Biochemist: How does a nanobody grip a site where exposed hydrophobic side chains sit among charged ones? It has to cover the greasy patches without stranding a charge away from water. Our target is an ArsR family transcriptional regulator from Thermoprotei.

The target sequence is: MRRPVPIEALIMDLIRDKGDMWFNDLMQALRAWYPDVTEKEVLMALMRLELSRLIIVQKVVRKDGATYHIRVVKD

The starting nanobody is: EVQLVESGGGVVQPGGSLRLSCAASGFTFSRRSMYWYRQAAGIERELIASITDTDYTDYVDSVKGRFTISRDNSENTMYLQMNSLRAEDTGLYYCASLNLRAMFRSGKLNFYWGQGTLVTVSS

Co-folded model of the target and the binder:
Amino acid sequence: MRRPVPIEALIMDLIRDKGDMWFNDLMQALRAWYPDVTEKEVLMALMRLELSRLIIVQKVVRKDGATYHIRVVKD
Amino acid sequence: EVQLVESGGGVVQPGGSLRLSCAASGFTFSRRSMYWYRQAAGIERELIASITDTDYTDYVDSVKGRFTISRDNSENTMYLQMNSLRAEDTGLYYCASLNLRAMFRSGKLNFYWGQGTLVTVSS
Repeated sequence: MRRPVPIEALIMDLIRDKGDMWFNDLMQALRAWYPDVTEKEVLMALMRLELSRLIIVQKVVRKDGATYHIRVVKD
Repeated sequence: EVQLVESGGGVVQPGGSLRLSCAASGFTFSRRSMYWYRQAAGIERELIASITDTDYTDYVDSVKGRFTISRDNSENTMYLQMNSLRAEDTGLYYCASLNLRAMFRSGKLNFYWGQGTLVTVSS
């Protein structure tokens, strides 16, 4: 089922509004409007945006696991 | 005050082309994703294309390969080039942007909408 707003476009708007985002904060924000969105679905959207060189997804390893920091590519 | 003003609609024959414009004001256009929706008679308004501030585009399958969304940030204008038009493309075409402040406050999707521009494809 297609969402009324594609998640890639919503992700870009959120990151632009916030400057950069940690993955958990992005998930929390997206779930306010799309409660059923999965981490896999969002990671795949982030991968598509990163392959298009629009964002940088930096994996950060901590003692309690790995997470991601997301920011927009600057020209 | 946010304003979105569509133009460029008209009557064309099947196989014809039209170029729609959406002039935007009242927000930082260059930092926002923009959307085209359309509404045929008796049908809910449907997303047809989107473009991020960095020109990442997405299309519904029914228009992919025929329609091209684009933007000119220096003119605060979004475009929809519609080629190979079909009778089922007939409808009212709207540009849209998200109202993020309203969305954060309410927890519901919220849009700024234009008035729409009519596209009629008929022989």

Structural biologist: The structures here are computed, so every effect on binding is a prediction, not a measurement. Numbering runs sequentially along each chain, not by an antibody scheme. Each variant is compared with the parent sequence, the best design so far, and its replacements carry forward only if it ranks higher.

Biochemist: What comes of changing aspartate 53 to glutamate, tyrosine 56 to isoleucine and aspartate 58 to arginine in CDR2?

Structural biologist: Asp53 and Asp58 pair with target Arg16 and Arg2 respectively, while Tyr56 lies against target Glu8, Leu49, Ser52 and Leu54. The variant ranks far lower. Glu53 keeps its salt bridge and Arg58 finds target Glu8, but Ile56 makes no lasting contact, suggesting that charge pairs cannot make up for the ring.

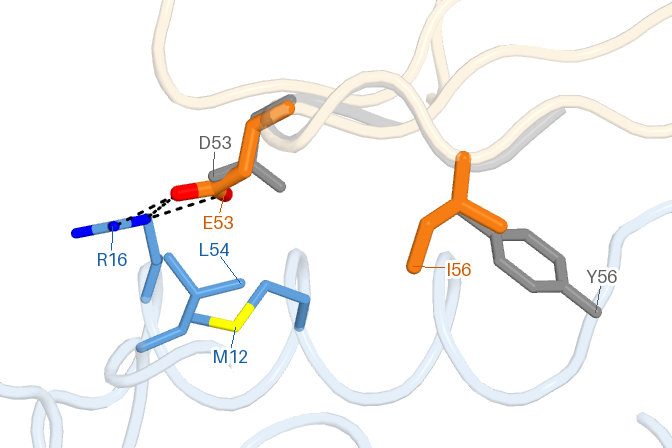
Aspartate 53 to glutamate and tyrosine 56 to isoleucine near target Met12, Arg16 and Leu54, with the old binder overlaid on the new pose, old side chains gray, new ones orange and target residues blue. In every panel, a dashed line is a polar contact in that particular model; the text goes by what most predictions agree on, which may be fewer bonds.

Biochemist: And leucine 98 to glycine with leucine 109 to isoleucine, in CDR3?

Structural biologist: Both leucines touch target Val5, and Leu109 also meets target Pro4, Trp33 and Tyr34. This is a much poorer predicted binder. No reliable pose emerges, perhaps because the hydrophobic face is hollowed out.

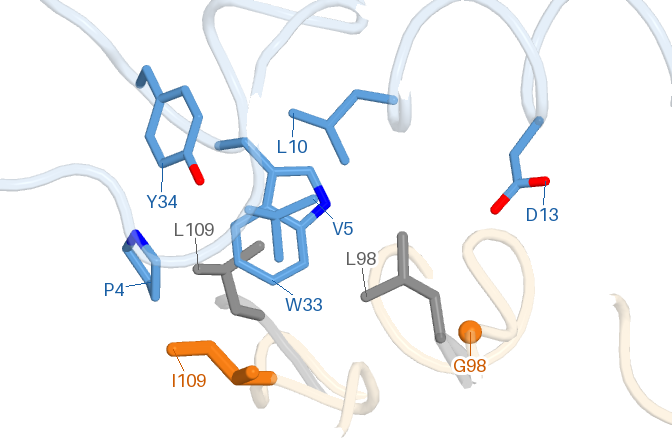
Leucine 109 to isoleucine and leucine 98 to glycine near target Pro4, Val5, Trp33 and Tyr34.

Biochemist: What about threonine 28 to isoleucine in CDR1 and asparagine 110 to proline in CDR3?

Structural biologist: Neither original residue steadily touches the target. The variant scores far below the parent sequence, and its placement is uncertain. Contacts don't explain this, though proline might distort the loop.

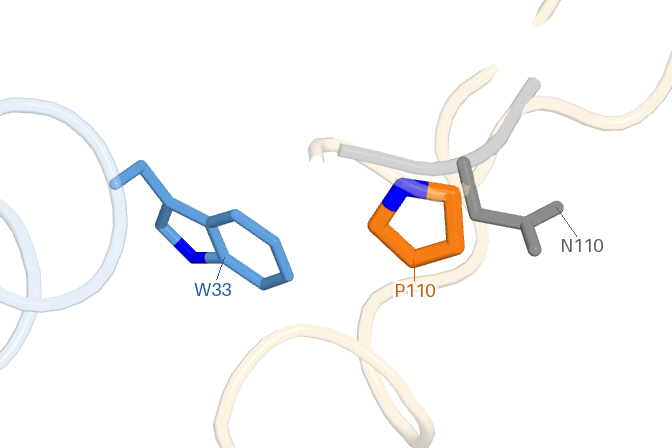
Asparagine 110 to proline near target Trp33.

Biochemist: Tyrosine 35 to tryptophan, serine 50 to asparagine and aspartate 58 to arginine?

Structural biologist: Tyr35 in CDR1 covers target Val5, Pro6 and Ala9, Ser50 in CDR2 touches that proline, and Asp58 pairs with target Arg2. This ranks much lower, with no dependable pose. Larger side chains may crowd the area around the proline.

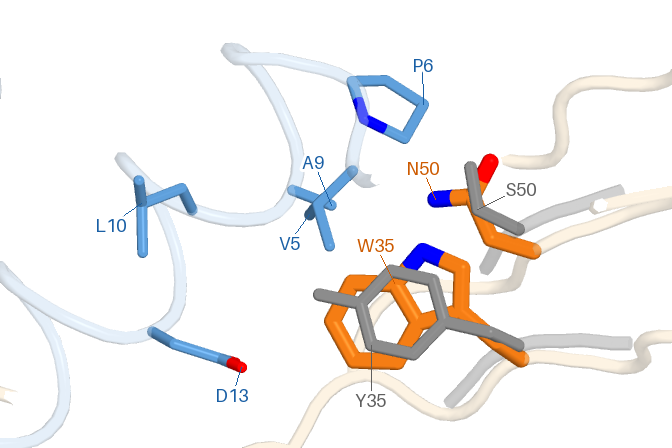
Tyrosine 35 to tryptophan and serine 50 to asparagine near target Val5, Pro6 and Ala9.

Biochemist: How do serine 33 to glutamine, threonine 54 to phenylalanine and methionine 103 to histidine fare?

Structural biologist: Ser33 hydrogen-bonds to target Asp13 and the Ala9 backbone, Thr54 touches target Leu54, and Met103 rests on target Trp33, adding a backbone hydrogen bond. The result is a far poorer predicted binder. With all three loops altered and no trustworthy pose, the cause stays open.

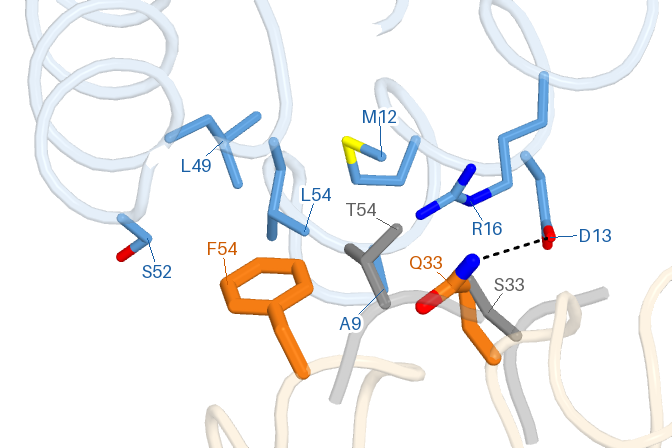
Serine 33 to glutamine and threonine 54 to phenylalanine near target Ala9, Asp13 and Leu54.

Biochemist: And serine 33 to threonine with aspartate 58 to tyrosine?

Structural biologist: The serine holds target Ala9 and Asp13, the aspartate target Arg2. This variant ranks lower. Thr33 keeps its bonds to Asp13 but not to the Ala9 backbone, and Tyr58 trades the salt bridge for contact with target Pro6. Threonine's extra methyl may disturb a close fit.

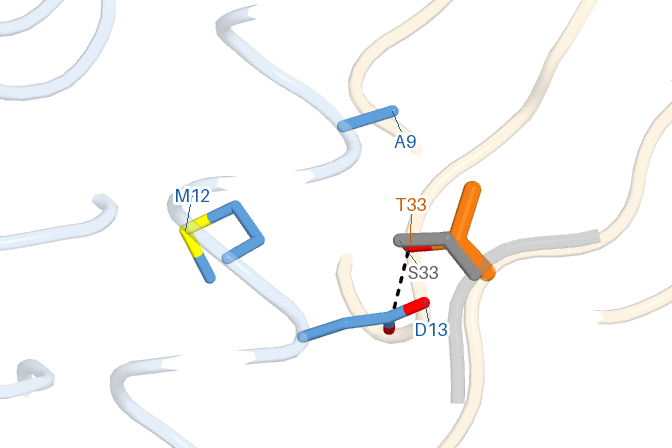
Serine 33 to threonine near target Ala9, Met12 and Asp13.

Biochemist: Suppose serine 33 to threonine comes with aspartate 53 to glycine?

Structural biologist: Besides the serine's bonds, that involves the salt bridge to target Arg16. It scores below the parent sequence. Gly53 has no stable partner. In both threonine variants, binder Ser50 and Thr52 lose target Pro6 and Ala9 respectively, hinting at a shared cost.

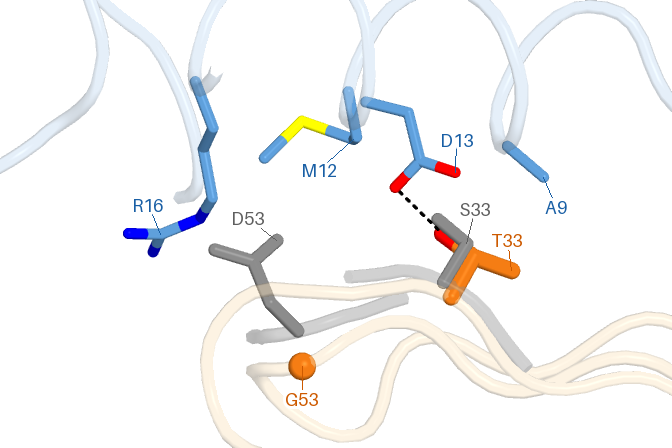
Serine 33 to threonine and aspartate 53 to glycine near target Ala9, Asp13 and Arg16.

Biochemist: What of threonine 52 to methionine, aspartate 53 to arginine and leucine 109 to phenylalanine?

Structural biologist: Thr52 touches target Ala9 and Met12, Asp53 pairs with target Arg16, and Leu109 sits among target Pro4, Val5, Trp33 and Tyr34. This is a better predicted binder and becomes the parent sequence. Phe109 additionally reaches target Leu10. Met52 meets target Glu8 and Ala9, with a backbone hydrogen bond to Arg16, while binder Arg53 bonds to the target backbone at Ser52 and Arg53. Fuller packing plausibly helps, but the credit cannot be divided.

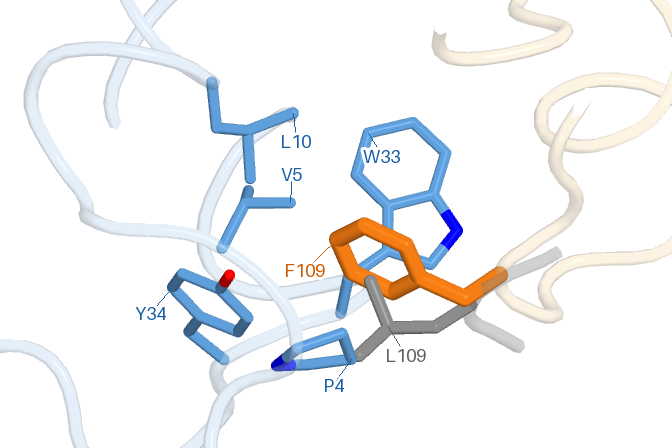
Leucine 109 to phenylalanine among target Pro4, Val5, Leu10, Trp33 and Tyr34.

Biochemist: Tyrosine 35 to arginine and tyrosine 56 to arginine?

Structural biologist: Tyr35 now covers target Val5 and Ala9, and Tyr56 the patch around target Leu49. The pair ranks far lower. Arg35 and Arg56 form salt bridges with target Asp13 and Glu8 respectively, but these probably repay neither the lost aromatic packing nor the cost of stripping water from charges.

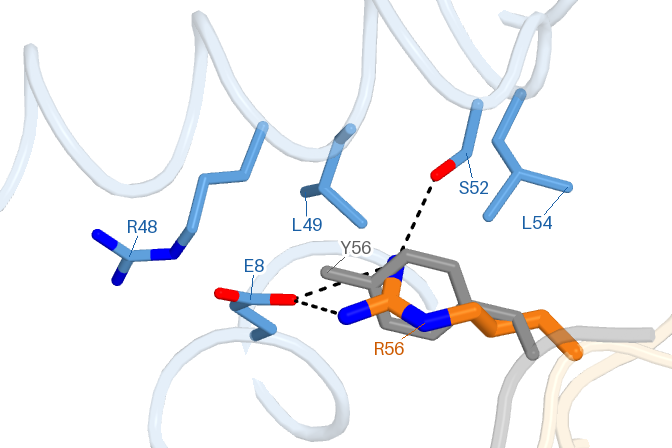
Tyrosine 56 to arginine near target Glu8, Leu49, Ser52 and Leu54.

Biochemist: How about arginine 31 to lysine with threonine 54 to glutamate?

Structural biologist: Arg31 has a backbone hydrogen bond to target Arg16, and Thr54 now has no steady partner. The variant scores above the parent sequence, so both replacements stay. Lys31 only grazes target Asp13 and Arg16, and Glu54 holds nothing, leaving the gain unexplained by contacts.

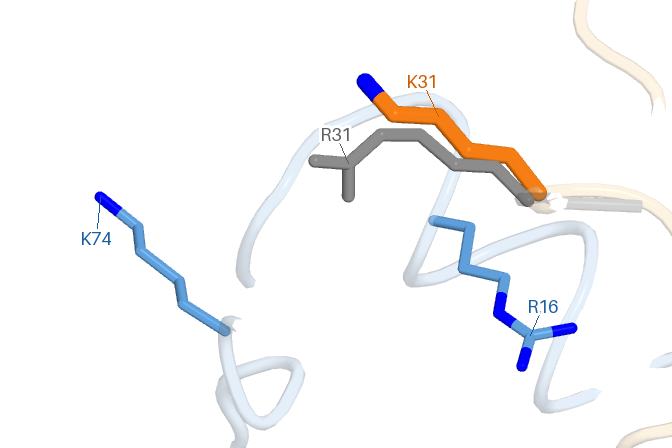
Arginine 31 to lysine with target Arg16 and Lys74.

Biochemist: And arginine 32 to lysine with aspartate 58 to isoleucine?

Structural biologist: At this point Arg32 forms a salt bridge with target Asp13, and Asp58 just brushes target Pro6. This ranks higher and is carried forward. Lys32 gives up the bridge, Ile58 settles against target Pro6 and Glu8, and Met52 shifts from that glutamate to target Met12. Removing a negative charge near Glu8 while covering the proline may help, though the lysine could contribute too.

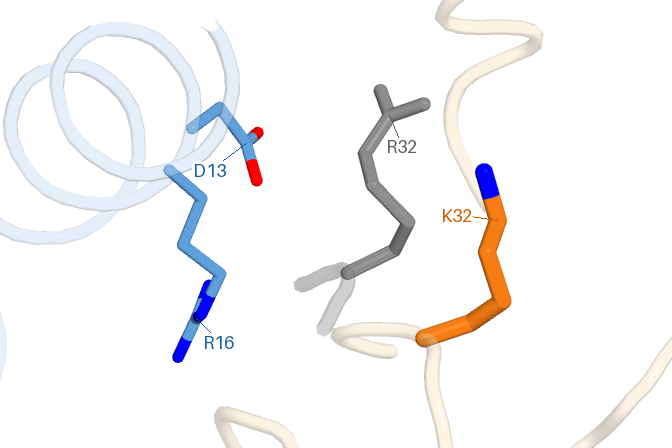
Arginine 32 to lysine near target Asp13 and Arg16.

Biochemist: Methionine 52 to leucine, isoleucine 58 to tyrosine and phenylalanine 109 to leucine?

Structural biologist: On the target, the methionine covers Ala9 and Met12, the isoleucine Pro6 and Glu8, and the phenylalanine Pro4, Val5, Trp33 and Tyr34. The variant is a poorer predicted binder. Both leucines keep those partners, but Tyr58 loses Glu8, and binder Ser50 and Phe111 lose target Pro6 and Pro4 respectively. Shape seems to matter beyond greasiness.

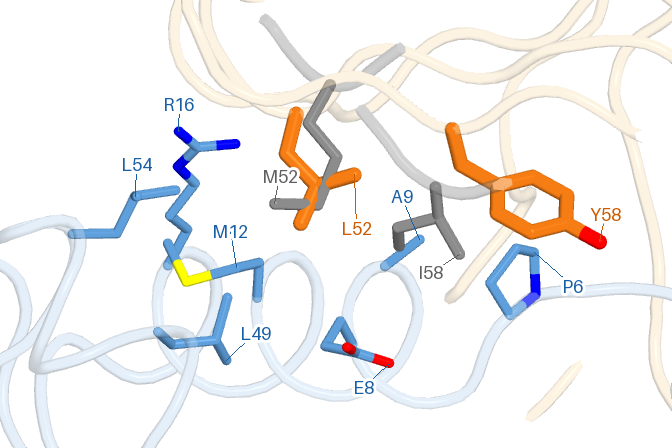
Methionine 52 to leucine and isoleucine 58 to tyrosine near target Pro6, Glu8, Ala9 and Met12.

Biochemist: What follows from glutamate 54 to aspartate, methionine 103 to phenylalanine and phenylalanine 109 to isoleucine?

Structural biologist: Glu54 is unengaged, while Met103 and Phe109 share target Trp33. This scores far below the parent sequence. Asp54 gains a salt bridge to target Arg16 and Phe103 keeps the tryptophan, but Ile109 retains only target Pro4. Isoleucine, branched near the backbone, probably cannot span the patch.

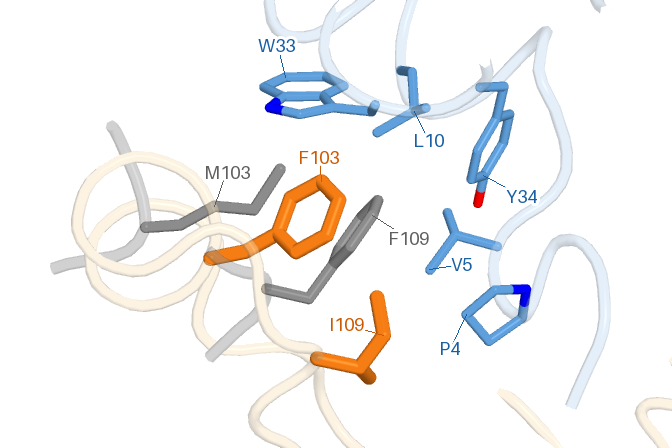
Phenylalanine 109 to isoleucine and methionine 103 to phenylalanine near target Pro4, Val5, Trp33 and Tyr34.

Biochemist: Tyrosine 35 to glycine with glycine 107 to isoleucine?

Structural biologist: Tyr35 lies over target Val5 and Ala9, and Gly107 in CDR3 skims target Trp33. The variant ranks much lower. Gly35 loses its hold, and Ile107 meets the tryptophan while binder Phe104 leaves it. Deleting the ring likely opens a gap.

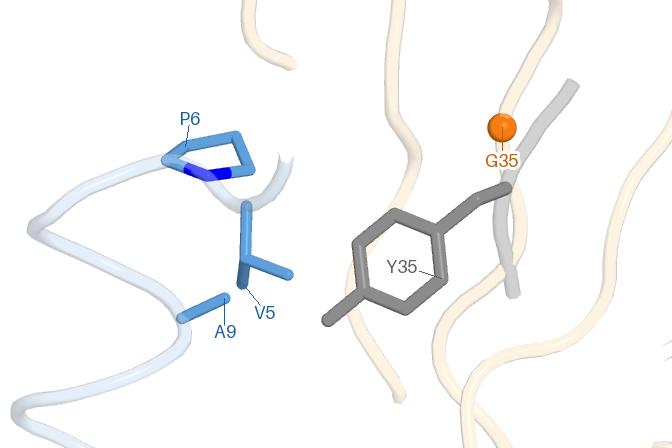
Tyrosine 35 to glycine near target Val5, Pro6 and Ala9.

Biochemist: And methionine 103 to leucine with phenylalanine 109 to glutamine?

Structural biologist: Both originals press on the hydrophobic patch around target Trp33. This is a far poorer predicted binder. Neither new residue keeps a steady contact, although binder Leu98 and Asn110 now meet the tryptophan. A polar amide presumably suits that surface badly.

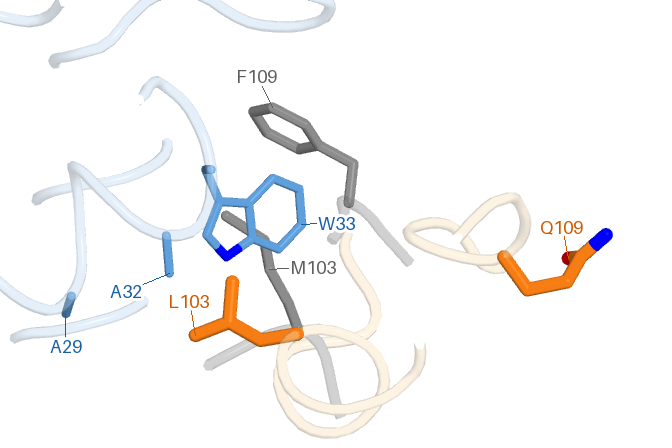
Phenylalanine 109 to glutamine and methionine 103 to leucine near target Ala29, Ala32 and Trp33, with the old binder overlaid on the new pose.

Biochemist: What about serine 50 to phenylalanine and tyrosine 56 to histidine?

Structural biologist: Ser50 touches target Pro6, and Tyr56 spans target Glu8, Leu49, Ser52 and Leu54. The variant scores below the parent sequence. His56 hydrogen-bonds to Ser52 and keeps Leu54 but loses the others. Phe50 covers target Pro6 and Ala9, possibly displacing binder Ile58, which loses its contacts.

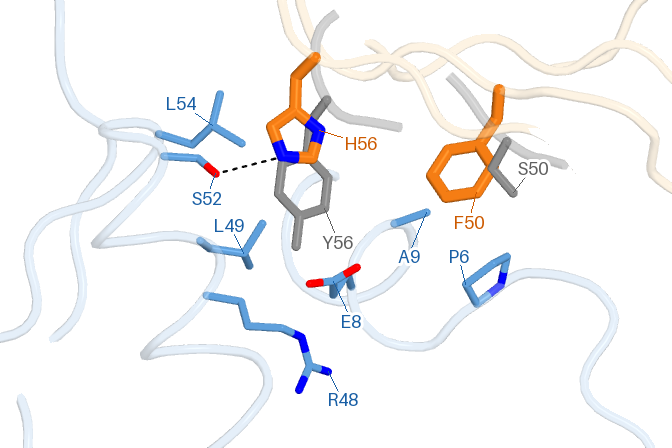
Tyrosine 56 to histidine and serine 50 to phenylalanine near target Pro6, Ala9, Ser52 and Leu54.

Biochemist: Isoleucine 58 to tryptophan and methionine 103 to valine?

Structural biologist: Ile58 contacts target Pro6 and Glu8, and Met103 target Trp33. This ranks far lower. Trp58 keeps only the proline, Val103 still touches Trp33, and binder Leu98 loses target Val5. Such modest changes don't fully explain the drop.

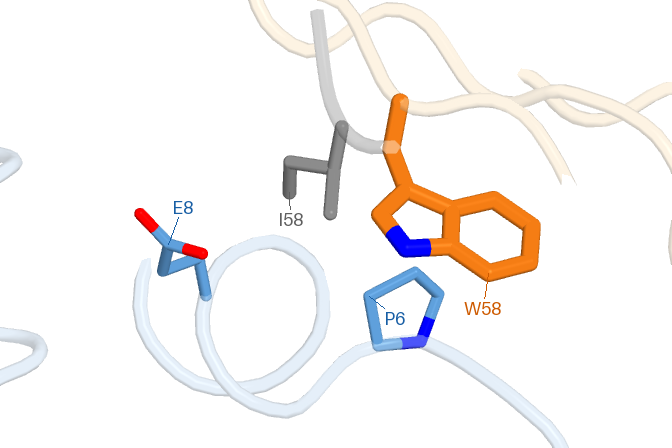
Isoleucine 58 to tryptophan beside target Pro6 and Glu8.

Biochemist: How does tyrosine 56 to glutamine fare with phenylalanine 111 to asparagine?

Structural biologist: Tyr56 covers the patch around target Leu49, and Phe111 in CDR3 covers target Pro4 and Val5. The result is a poorer predicted binder. Gln56 hydrogen-bonds to target Ser52 but loses Glu8 and Leu49, Asn111 disengages, and binder Phe109 slips off target Trp33 and Tyr34. The rings may also support their neighbors' packing.

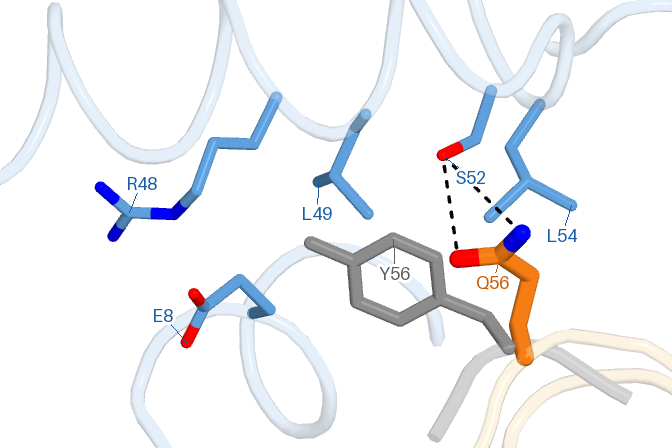
Tyrosine 56 to glutamine near target Glu8, Leu49, Ser52 and Leu54.

Biochemist: Which design is best overall?

Structural biologist: The one carrying Lys31, Lys32, Met52, Arg53, Glu54, Ile58 and Phe109. It ranks far higher than the start, and its interface is modeled with confidence.

Its sequence is: EVQLVESGGGVVQPGGSLRLSCAASGFTFSKKSMYWYRQAAGIERELIASIMREDYTIYVDSVKGRFTISRDNSENTMYLQMNSLRAEDTGLYYCASLNLRAMFRSGKFNFYWGQGTLVTVSS

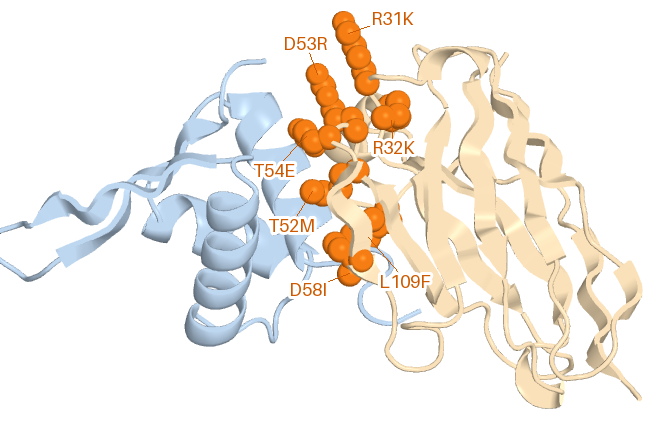
The final complex, with the target pale blue, the binder pale orange and side chains that differ from the start as orange spheres.

Biochemist: So what does this target want from a binder?

Structural biologist: The predictions favor well-fitted hydrophobic cover. In CDR3, that means Phe109 across target Pro4, Val5, Trp33 and Tyr34, supported by Leu98 and Phe111 at the valine and by Met103 and Phe104 at the tryptophan. Aromatic Tyr35 suits target Val5 and Ala9, and Tyr56 suits the patch around target Leu49 and Leu54. Flexible Met52 covers target Ala9 and Met12, while small Ser50, aliphatic Ile58 and framework Leu47 surround target Pro6. Framework Tyr37 hydrogen-bonds to the target's Pro4 backbone.

The predictions disfavor exchanging the binder's contacting rings for polar or smaller side chains, even when a salt bridge results. They also disfavor enlarging its positions 33 and 50, putting a ring at 58 or putting proline at 110. Because the replacements come in groups, each single-position preference remains an inference.